The binder in this run covers a largely helical surface of an ArsR family transcriptional regulator from an Omnitrophica bacterium. Leucines make part of that surface hydrophobic, while arginines, a short acidic stretch and neighboring loops supply polar groups.

The target sequence is: MVDTLSLTKSKIRRALLRLFFANPSQKYYLRELERKLGYSAGNIRRELLRLKEDELFTTQKTANLLYYSLNSSHPLFEELKSIVSKTTQDDRSLKKALSSVLLKKHG

The starting binder, a nanobody, is: QVQLQESGGGLVQAGGSLRLSCKASGIIIEFFSTTWYRQAPGKERELVALIRAFGRTKTVDSVKGRFTISRDNVQNTVYLEMNNLKPEDTAVYYCNARAFLLSVQYWGQGTQVTVSS

Structures and binding changes alike are computed, by a model that evaluates predicted interfaces, and none is measured. Numbering is sequential along each chain, with no antibody scheme. Each step edits the parent, the best design so far, in its binding loops (CDR1, CDR2 and CDR3). Residues belong to the binder unless marked as the target's.

The first step, p.Arg56His, replaces a CDR2 arginine that forms a salt bridge with target Glu55. Predicted binding is essentially unchanged, so the parent stays. His56 only grazes the glutamate, which suggests that the bridge contributes little.

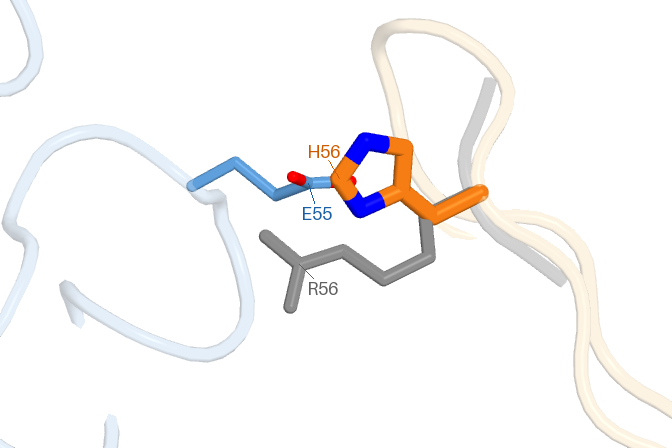
The edit p.Arg56His beside target Glu55, with the old side chain gray, the new one orange and the target blue. Here and below, any dashes link polar atoms that lie close in one sampled model; the discussion ignores those that don't recur across predictions.

Next come p.Phe31Tyr and p.Phe100Trp. In CDR1, Phe31 rests on target Leu76 and Leu102. In CDR3, Phe100 lies against target Arg50 and Glu53, its backbone hydrogen-bonded to target Arg13 and Asp54. The pair is predicted to strengthen binding and is carried forward. Both new residues keep those contacts, and Trp100 adds packing against target Asp54 and a hydrogen bond to target Glu53, which loses its salt bridge with Arg52. A hydrogen-bond donor plausibly suits this acidic stretch, although neither edit is tested alone.

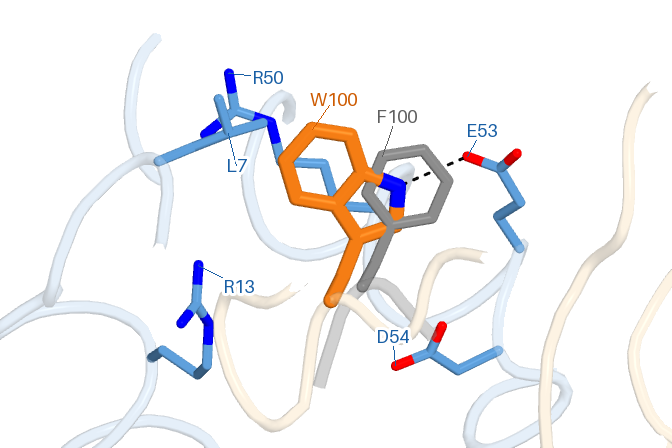
The edit p.Phe100Trp among target Arg13, Arg50, Glu53 and Asp54.

With p.Ala99Met, the step changes a CDR3 alanine that scarcely reaches target Asp54 and Leu102. Predicted binding is improved, and this design becomes the parent. Met99 settles against target Leu102, so its longer, flexible hydrophobic side chain probably fills space that alanine leaves empty.

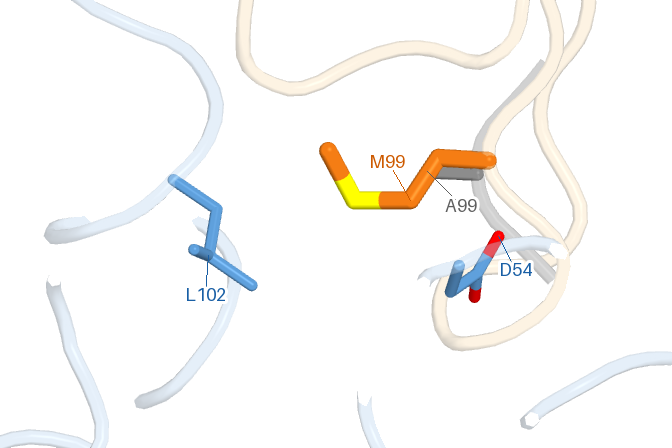
The edit p.Ala99Met near target Asp54 and Leu102.

The following step combines p.Tyr31His, p.Phe54Asn and p.Val104Arg. Tyr31 contacts target Leu76 and Leu102, Phe54 in CDR2 covers target His74 and Pro75, and Val104 in CDR3 has no lasting contact. Predicted binding is reduced, and the edits are dropped. His31 hydrogen-bonds to the backbone of target Leu102, Asn54 bonds to target Glu55, and Arg104 meets target Leu103. The new contacts may not repay the lost aromatic packing.

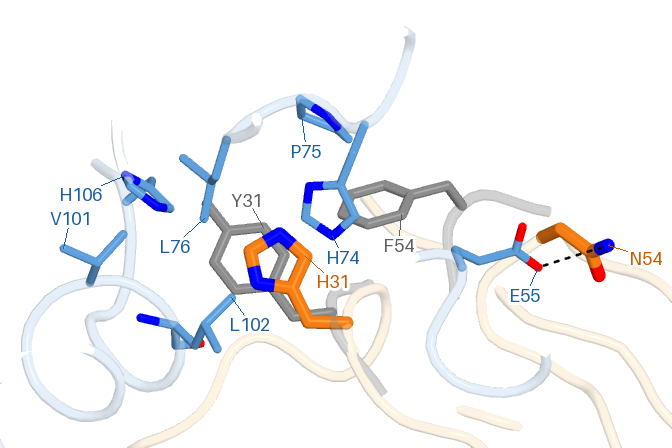
The edits p.Phe54Asn and p.Tyr31His with target Glu55, His74, Pro75, Leu76 and Leu102.

Another combination is p.Gly26Ala, p.Ser33Ala and p.Arg98Tyr. In CDR1, Gly26 brushes target Leu103 and Ser33 hydrogen-bonds to target Glu53, while Arg98 in CDR3 just reaches target Asp54. These edits are predicted to weaken binding greatly and are discarded. Ala26 stays peripheral, Ala33 loses contact, and Tyr98 bonds to target Glu53. Trading one hydrogen bond for another does not explain so large a loss.

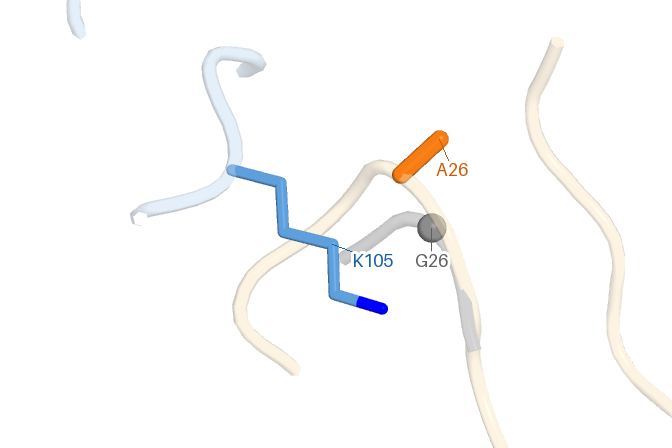
The edit p.Gly26Ala beside target Lys105.

In CDR2, p.Ala53Pro and p.Phe54Val arrive together. Ala53 skims target Glu53, Asp54 and Glu55, and Phe54 lies over target His74 and Pro75. Predicted binding is improved, giving a new parent. The binder shifts its pose: Pro53 nestles against target Asp54, Glu55, His74 and Pro75, while Val54 contacts target Ser73 and bonds through its backbone to target Glu55. In CDR3, Leu101 exchanges target Leu98 for target Leu80. A stiffer, less bulky loop may seat more closely, though the credit belongs to the pair.

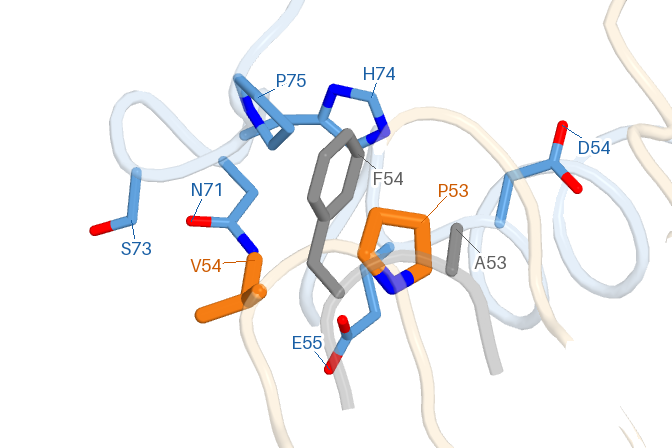
The edits p.Ala53Pro and p.Phe54Val with target Asp54, Glu55, Ser73, His74 and Pro75.

The edit p.Ser103Asp alters a CDR3 serine that hydrogen-bonds to target Arg13. Predicted binding stays about level, and serine remains. Asp103 forms a salt bridge with the same arginine, but the cost of stripping water from a carboxylate may cancel the added attraction.

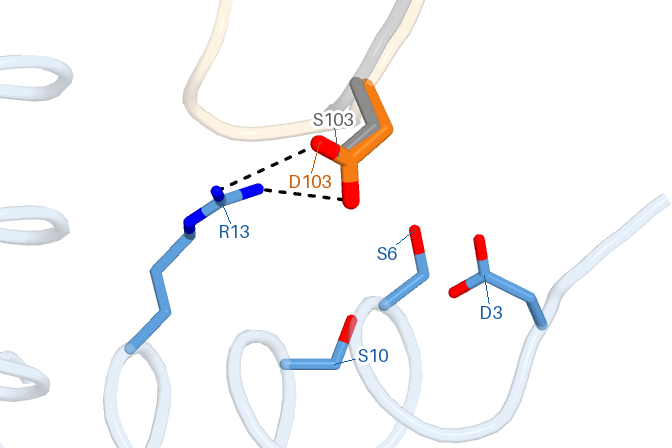
The edit p.Ser103Asp near target Asp3, Ser6, Ser10 and Arg13.

The next step pairs p.Ile28Phe with p.Val104Ile. Ile28 in CDR1 lies along the target's tail at Lys104, Lys105 and His106, whereas Val104 has no stable partner. The pair is predicted to weaken binding and is set aside. Phe28 retains only target Lys104, and Ile104 still makes no steady contact. The rigid ring may fit poorly, or the extra bulk at position 104 may disturb CDR3.

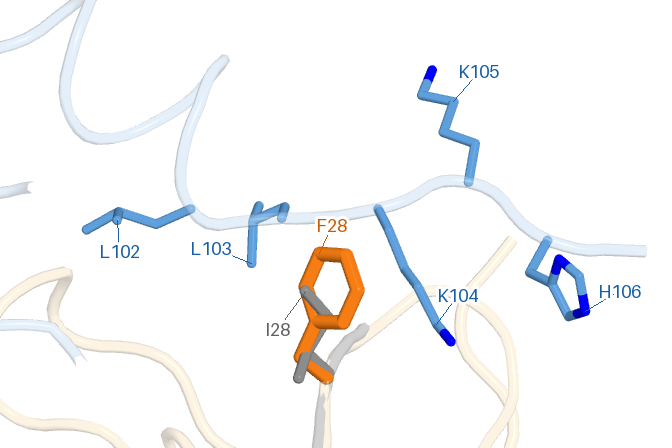
The edit p.Ile28Phe alongside target Leu102 through His106.

In CDR1, p.Glu30Ile replaces a glutamate that leans on target Pro75. Predicted binding is much the same, and the parent stands. Ile30 touches the same proline, so making this contact more hydrophobic apparently offers little.

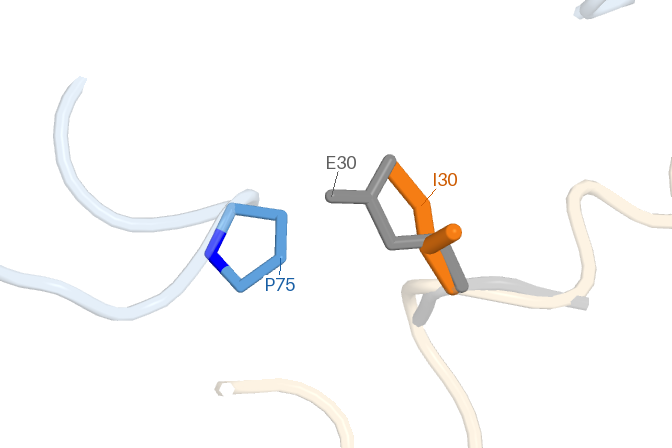
The edit p.Glu30Ile beside target Pro75.

The edits p.Ile27Phe and p.Ile28Ala change adjacent CDR1 residues, of which Ile27 grazes target Leu102 and Ile28 follows the target's tail. They leave predicted binding about unchanged and are not kept. Phe27 only brushes the tail, and Ala28 loses steady contact. Packing there seems dispensable, so lost tail contacts alone are unlikely to explain the earlier result with Phe28.

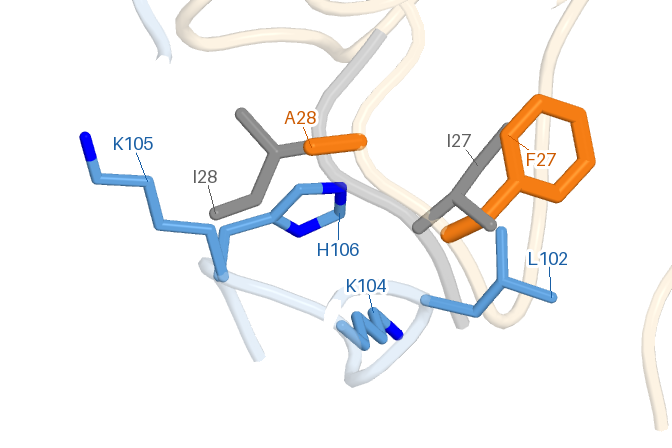
The edits p.Ile27Phe and p.Ile28Ala with target Leu102, Lys104, Lys105 and His106.

Then come p.Arg52Gly, p.Arg56Asn and p.Trp100Asn. Arg52 in CDR2 bonds to the backbone of target Glu53 and rests on target Glu55, which Arg56 hardly reaches. Trp100 spreads across target Arg50, Glu53 and Asp54. The combination is predicted to strengthen binding, and all three edits enter the parent. Gly52 makes little contact, but Asn56 hydrogen-bonds to target Glu55. Asn100 preserves tryptophan's hydrogen bonds and adds one to the backbone of target Arg50. Compact polar groups may fit this acidic stretch better than long cations or a large ring, though the individual contributions are unresolved.

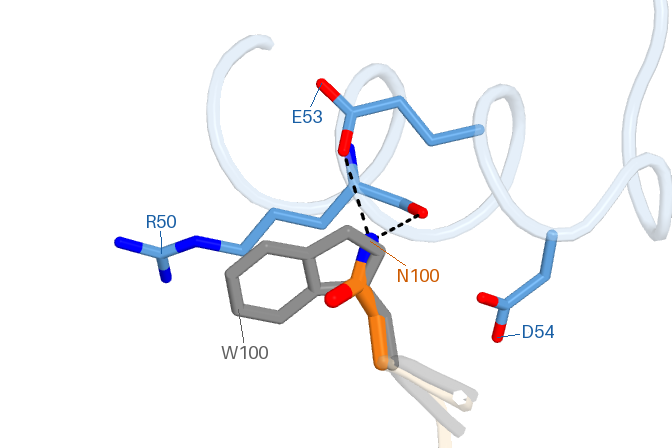
The edit p.Trp100Asn among target Arg50, Glu53 and Asp54.

The edit p.Glu30Asp shortens the side chain resting on target Pro75. With predicted binding effectively unchanged, glutamate stays. Asp30 nearly loses the proline, again suggesting that this contact matters little.

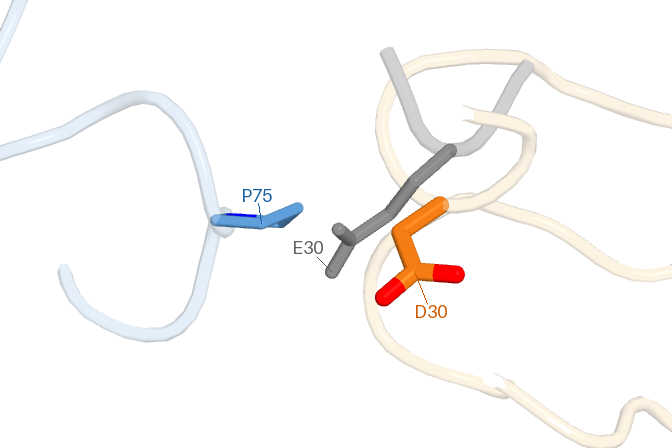
The edit p.Glu30Asp beside target Pro75.

Next, p.Asn56Ala removes the amide that bonds to target Glu55. Predicted binding holds steady, and the parent keeps asparagine. Ala56 makes only faint contact, but the backbone of Gly55 now bonds to that glutamate and may compensate. The Asn56 side chain therefore looks unnecessary for the earlier gain.

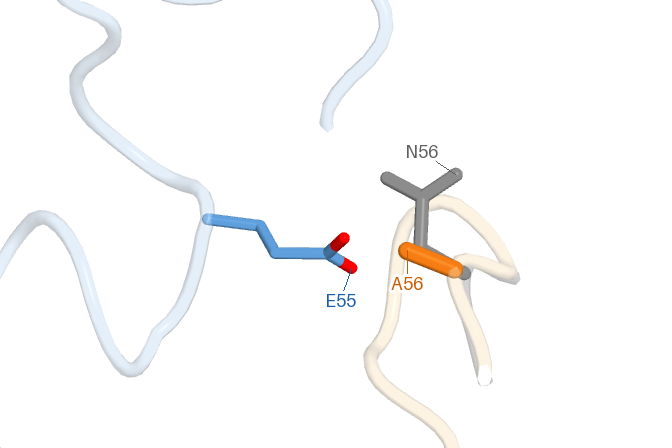
The edit p.Asn56Ala beside target Glu55.

The edits p.Pro53Leu and p.Val54Ser change the CDR2 pair that covers target Asp54, Glu55 and Ser73 through Pro75. Predicted binding is sharply reduced, and both are rejected. Leu53 and Ser54 each hydrogen-bond to target Glu55, but of their packing only that of Leu53 on target His74 survives. Ser33 and Asn56 also lose hydrogen bonds. The likely cause is a loss of close fit and loop rigidity that the new bonds cannot offset.

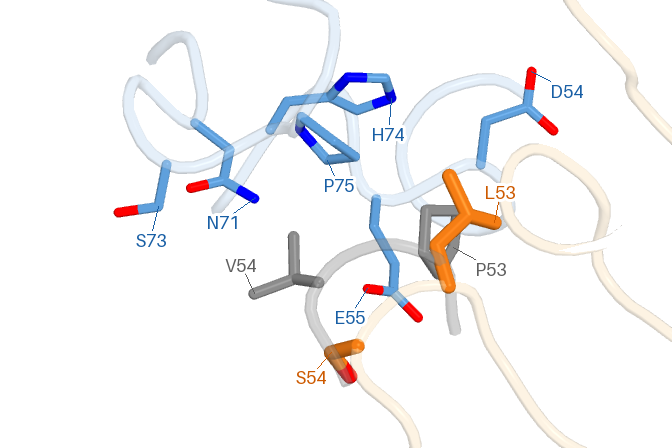
The edits p.Pro53Leu and p.Val54Ser with target Asp54, Glu55, Ser73, His74 and Pro75.

Another step joins p.Glu30Pro, p.Met99Leu and p.Asn100Ala. Glu30 meets target Pro75, Met99 meets target Leu102, and the Asn100 side chain bonds to target Arg50 and Glu53. The set is predicted to weaken binding, so the parent is retained. Pro30 and Leu99 make only glancing contact, and Ala100 keeps its backbone bonds but lacks those of the amide. Shorter reach at position 99 and lost polarity at position 100 could both contribute.

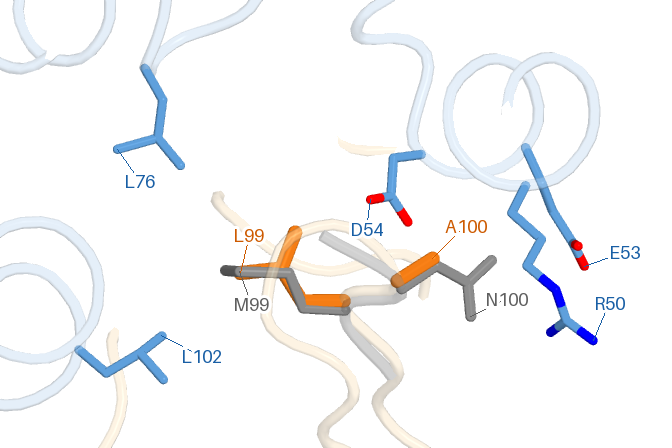
The edits p.Asn100Ala and p.Met99Leu with target Arg50, Glu53, Asp54 and Leu102.

Back in CDR1, p.Ile27Leu accompanies p.Tyr31Arg. Ile27 skims target Leu102, and Tyr31 now sits on target Pro75 and Leu76. Predicted binding shows no clear change, and neither edit is adopted. Leu27 remains marginal. Arg31 keeps target Leu76, forms a salt bridge with target Glu79 and bonds to the backbone of target Val101, perhaps an even trade for the ring's packing.

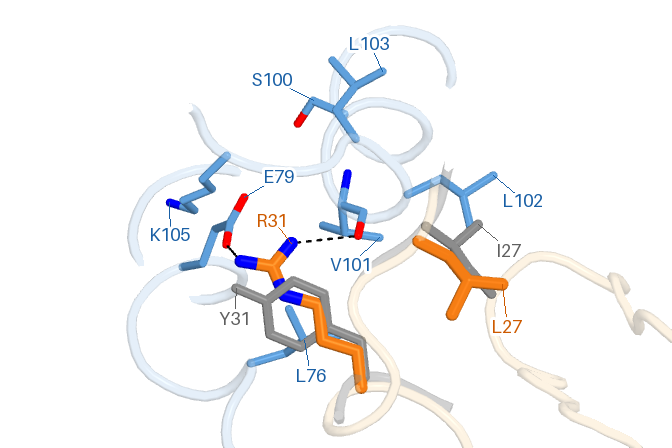
The edits p.Tyr31Arg and p.Ile27Leu with target Leu76, Glu79, Val101 and Leu102.

The edit p.Ile27Phe returns alongside p.Ser33Met. Ile27 lies at the fringe of target Leu102, and Ser33 bonds to the backbone of target Glu53. Predicted binding is about unchanged, leaving the parent in place. Phe27 grazes the target's tail, while Met33 lies against target Glu55, possibly making up for the lost hydrogen bond.

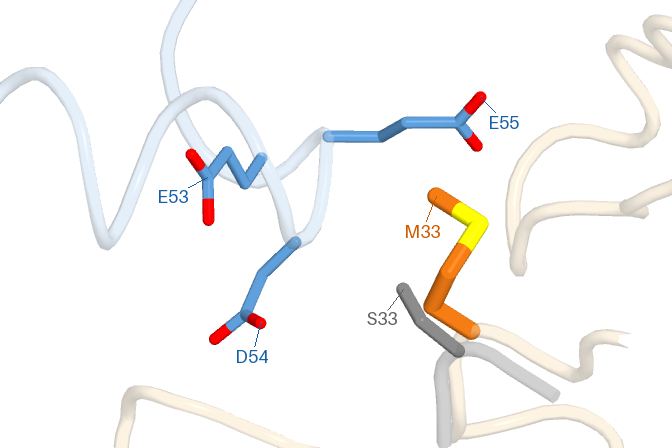
The edit p.Ser33Met near target Glu53, Asp54 and Glu55.

In CDR3, p.Leu101Tyr is paired with p.Leu102Pro. Leu101 sits among target Leu17, Leu51 and Leu80, its backbone bonded to target Arg13 and Asp54. The binder's Leu102 contacts the target's Leu98 and Leu102. These edits are predicted to weaken binding severely and are discarded. The model cannot place the variant reliably, so its contacts are unknown. Tyrosine may crowd the leucine pocket, and proline may distort the loop.

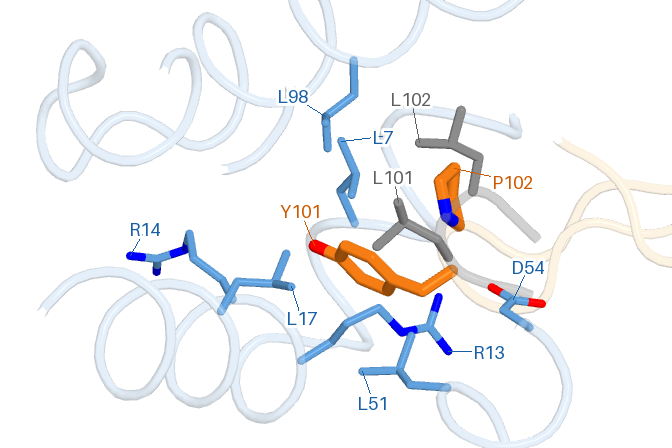
The edits p.Leu101Tyr and p.Leu102Pro, laid onto the parent's pose, with target Arg13, Leu17, Leu51, Asp54 and Leu98.

A further step combines p.Tyr31Phe, p.Arg98Lys and p.Leu101Tyr. Tyr31 rests on target Pro75 and Leu76, Arg98 brushes target Asp54, and Leu101 occupies the leucine pocket. Predicted binding is reduced, and the parent stays. Phe31 adds target Val101 and Leu102, and Lys98 forms a salt bridge with target Glu53. Tyr101 lies against target Asp54, Leu56 and Leu80 but loses target Leu17, Leu51 and the backbone bond to target Arg13. A poor fit of tyrosine is consistent with both steps that contain it, although neither isolates it.

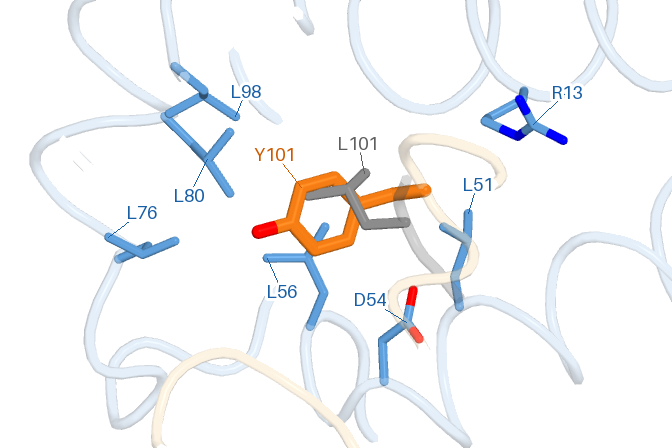
The edit p.Leu101Tyr among target Arg13, Leu51, Asp54, Leu56 and Leu80.

The best design overall carries p.Phe31Tyr, p.Arg52Gly, p.Ala53Pro, p.Phe54Val, p.Arg56Asn, p.Ala99Met and p.Phe100Asn, the last by way of tryptophan. Its predicted binding is greatly improved over the start, and its interface is modelled with confidence.

Its sequence is: QVQLQESGGGLVQAGGSLRLSCKASGIIIEYFSTTWYRQAPGKERELVALIGPVGNTKTVDSVKGRFTISRDNVQNTVYLEMNNLKPEDTAVYYCNARMNLLSVQYWGQGTQVTVSS

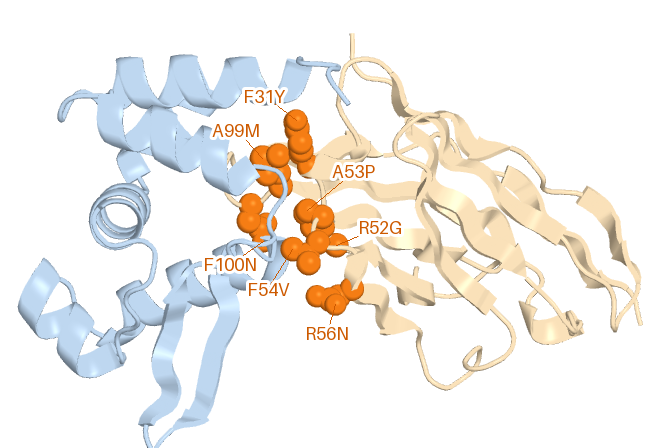
The whole final complex, with the target pale blue, the binder pale orange and side chains that differ from the start as orange spheres.

Against this target, the predictions favor a binder anchored by CDR3, with Leu101 in the leucine pocket and the hydrophobic Met99 and Leu102 against the target's own Leu102. The backbone at positions 100 and 101 bonds to target Arg13 and Asp54, and a hydrogen-bonding side chain such as Asn100 suits target Arg50 and Glu53. In CDR2, they favor compact, nonpolar Pro53 and Val54 against the acidic stretch and the loop around target His74, with small neutral residues at positions 52 and 56. Position 31 suits a side chain that reaches target Leu76, while positions 27 and 30 accept several substitutions.

The predictions argue against tyrosine at position 101, proline at 102 and small polar residues at 54, although each appears only alongside other edits. They also give no reason to chase salt bridges, since no step that adds one improves predicted binding.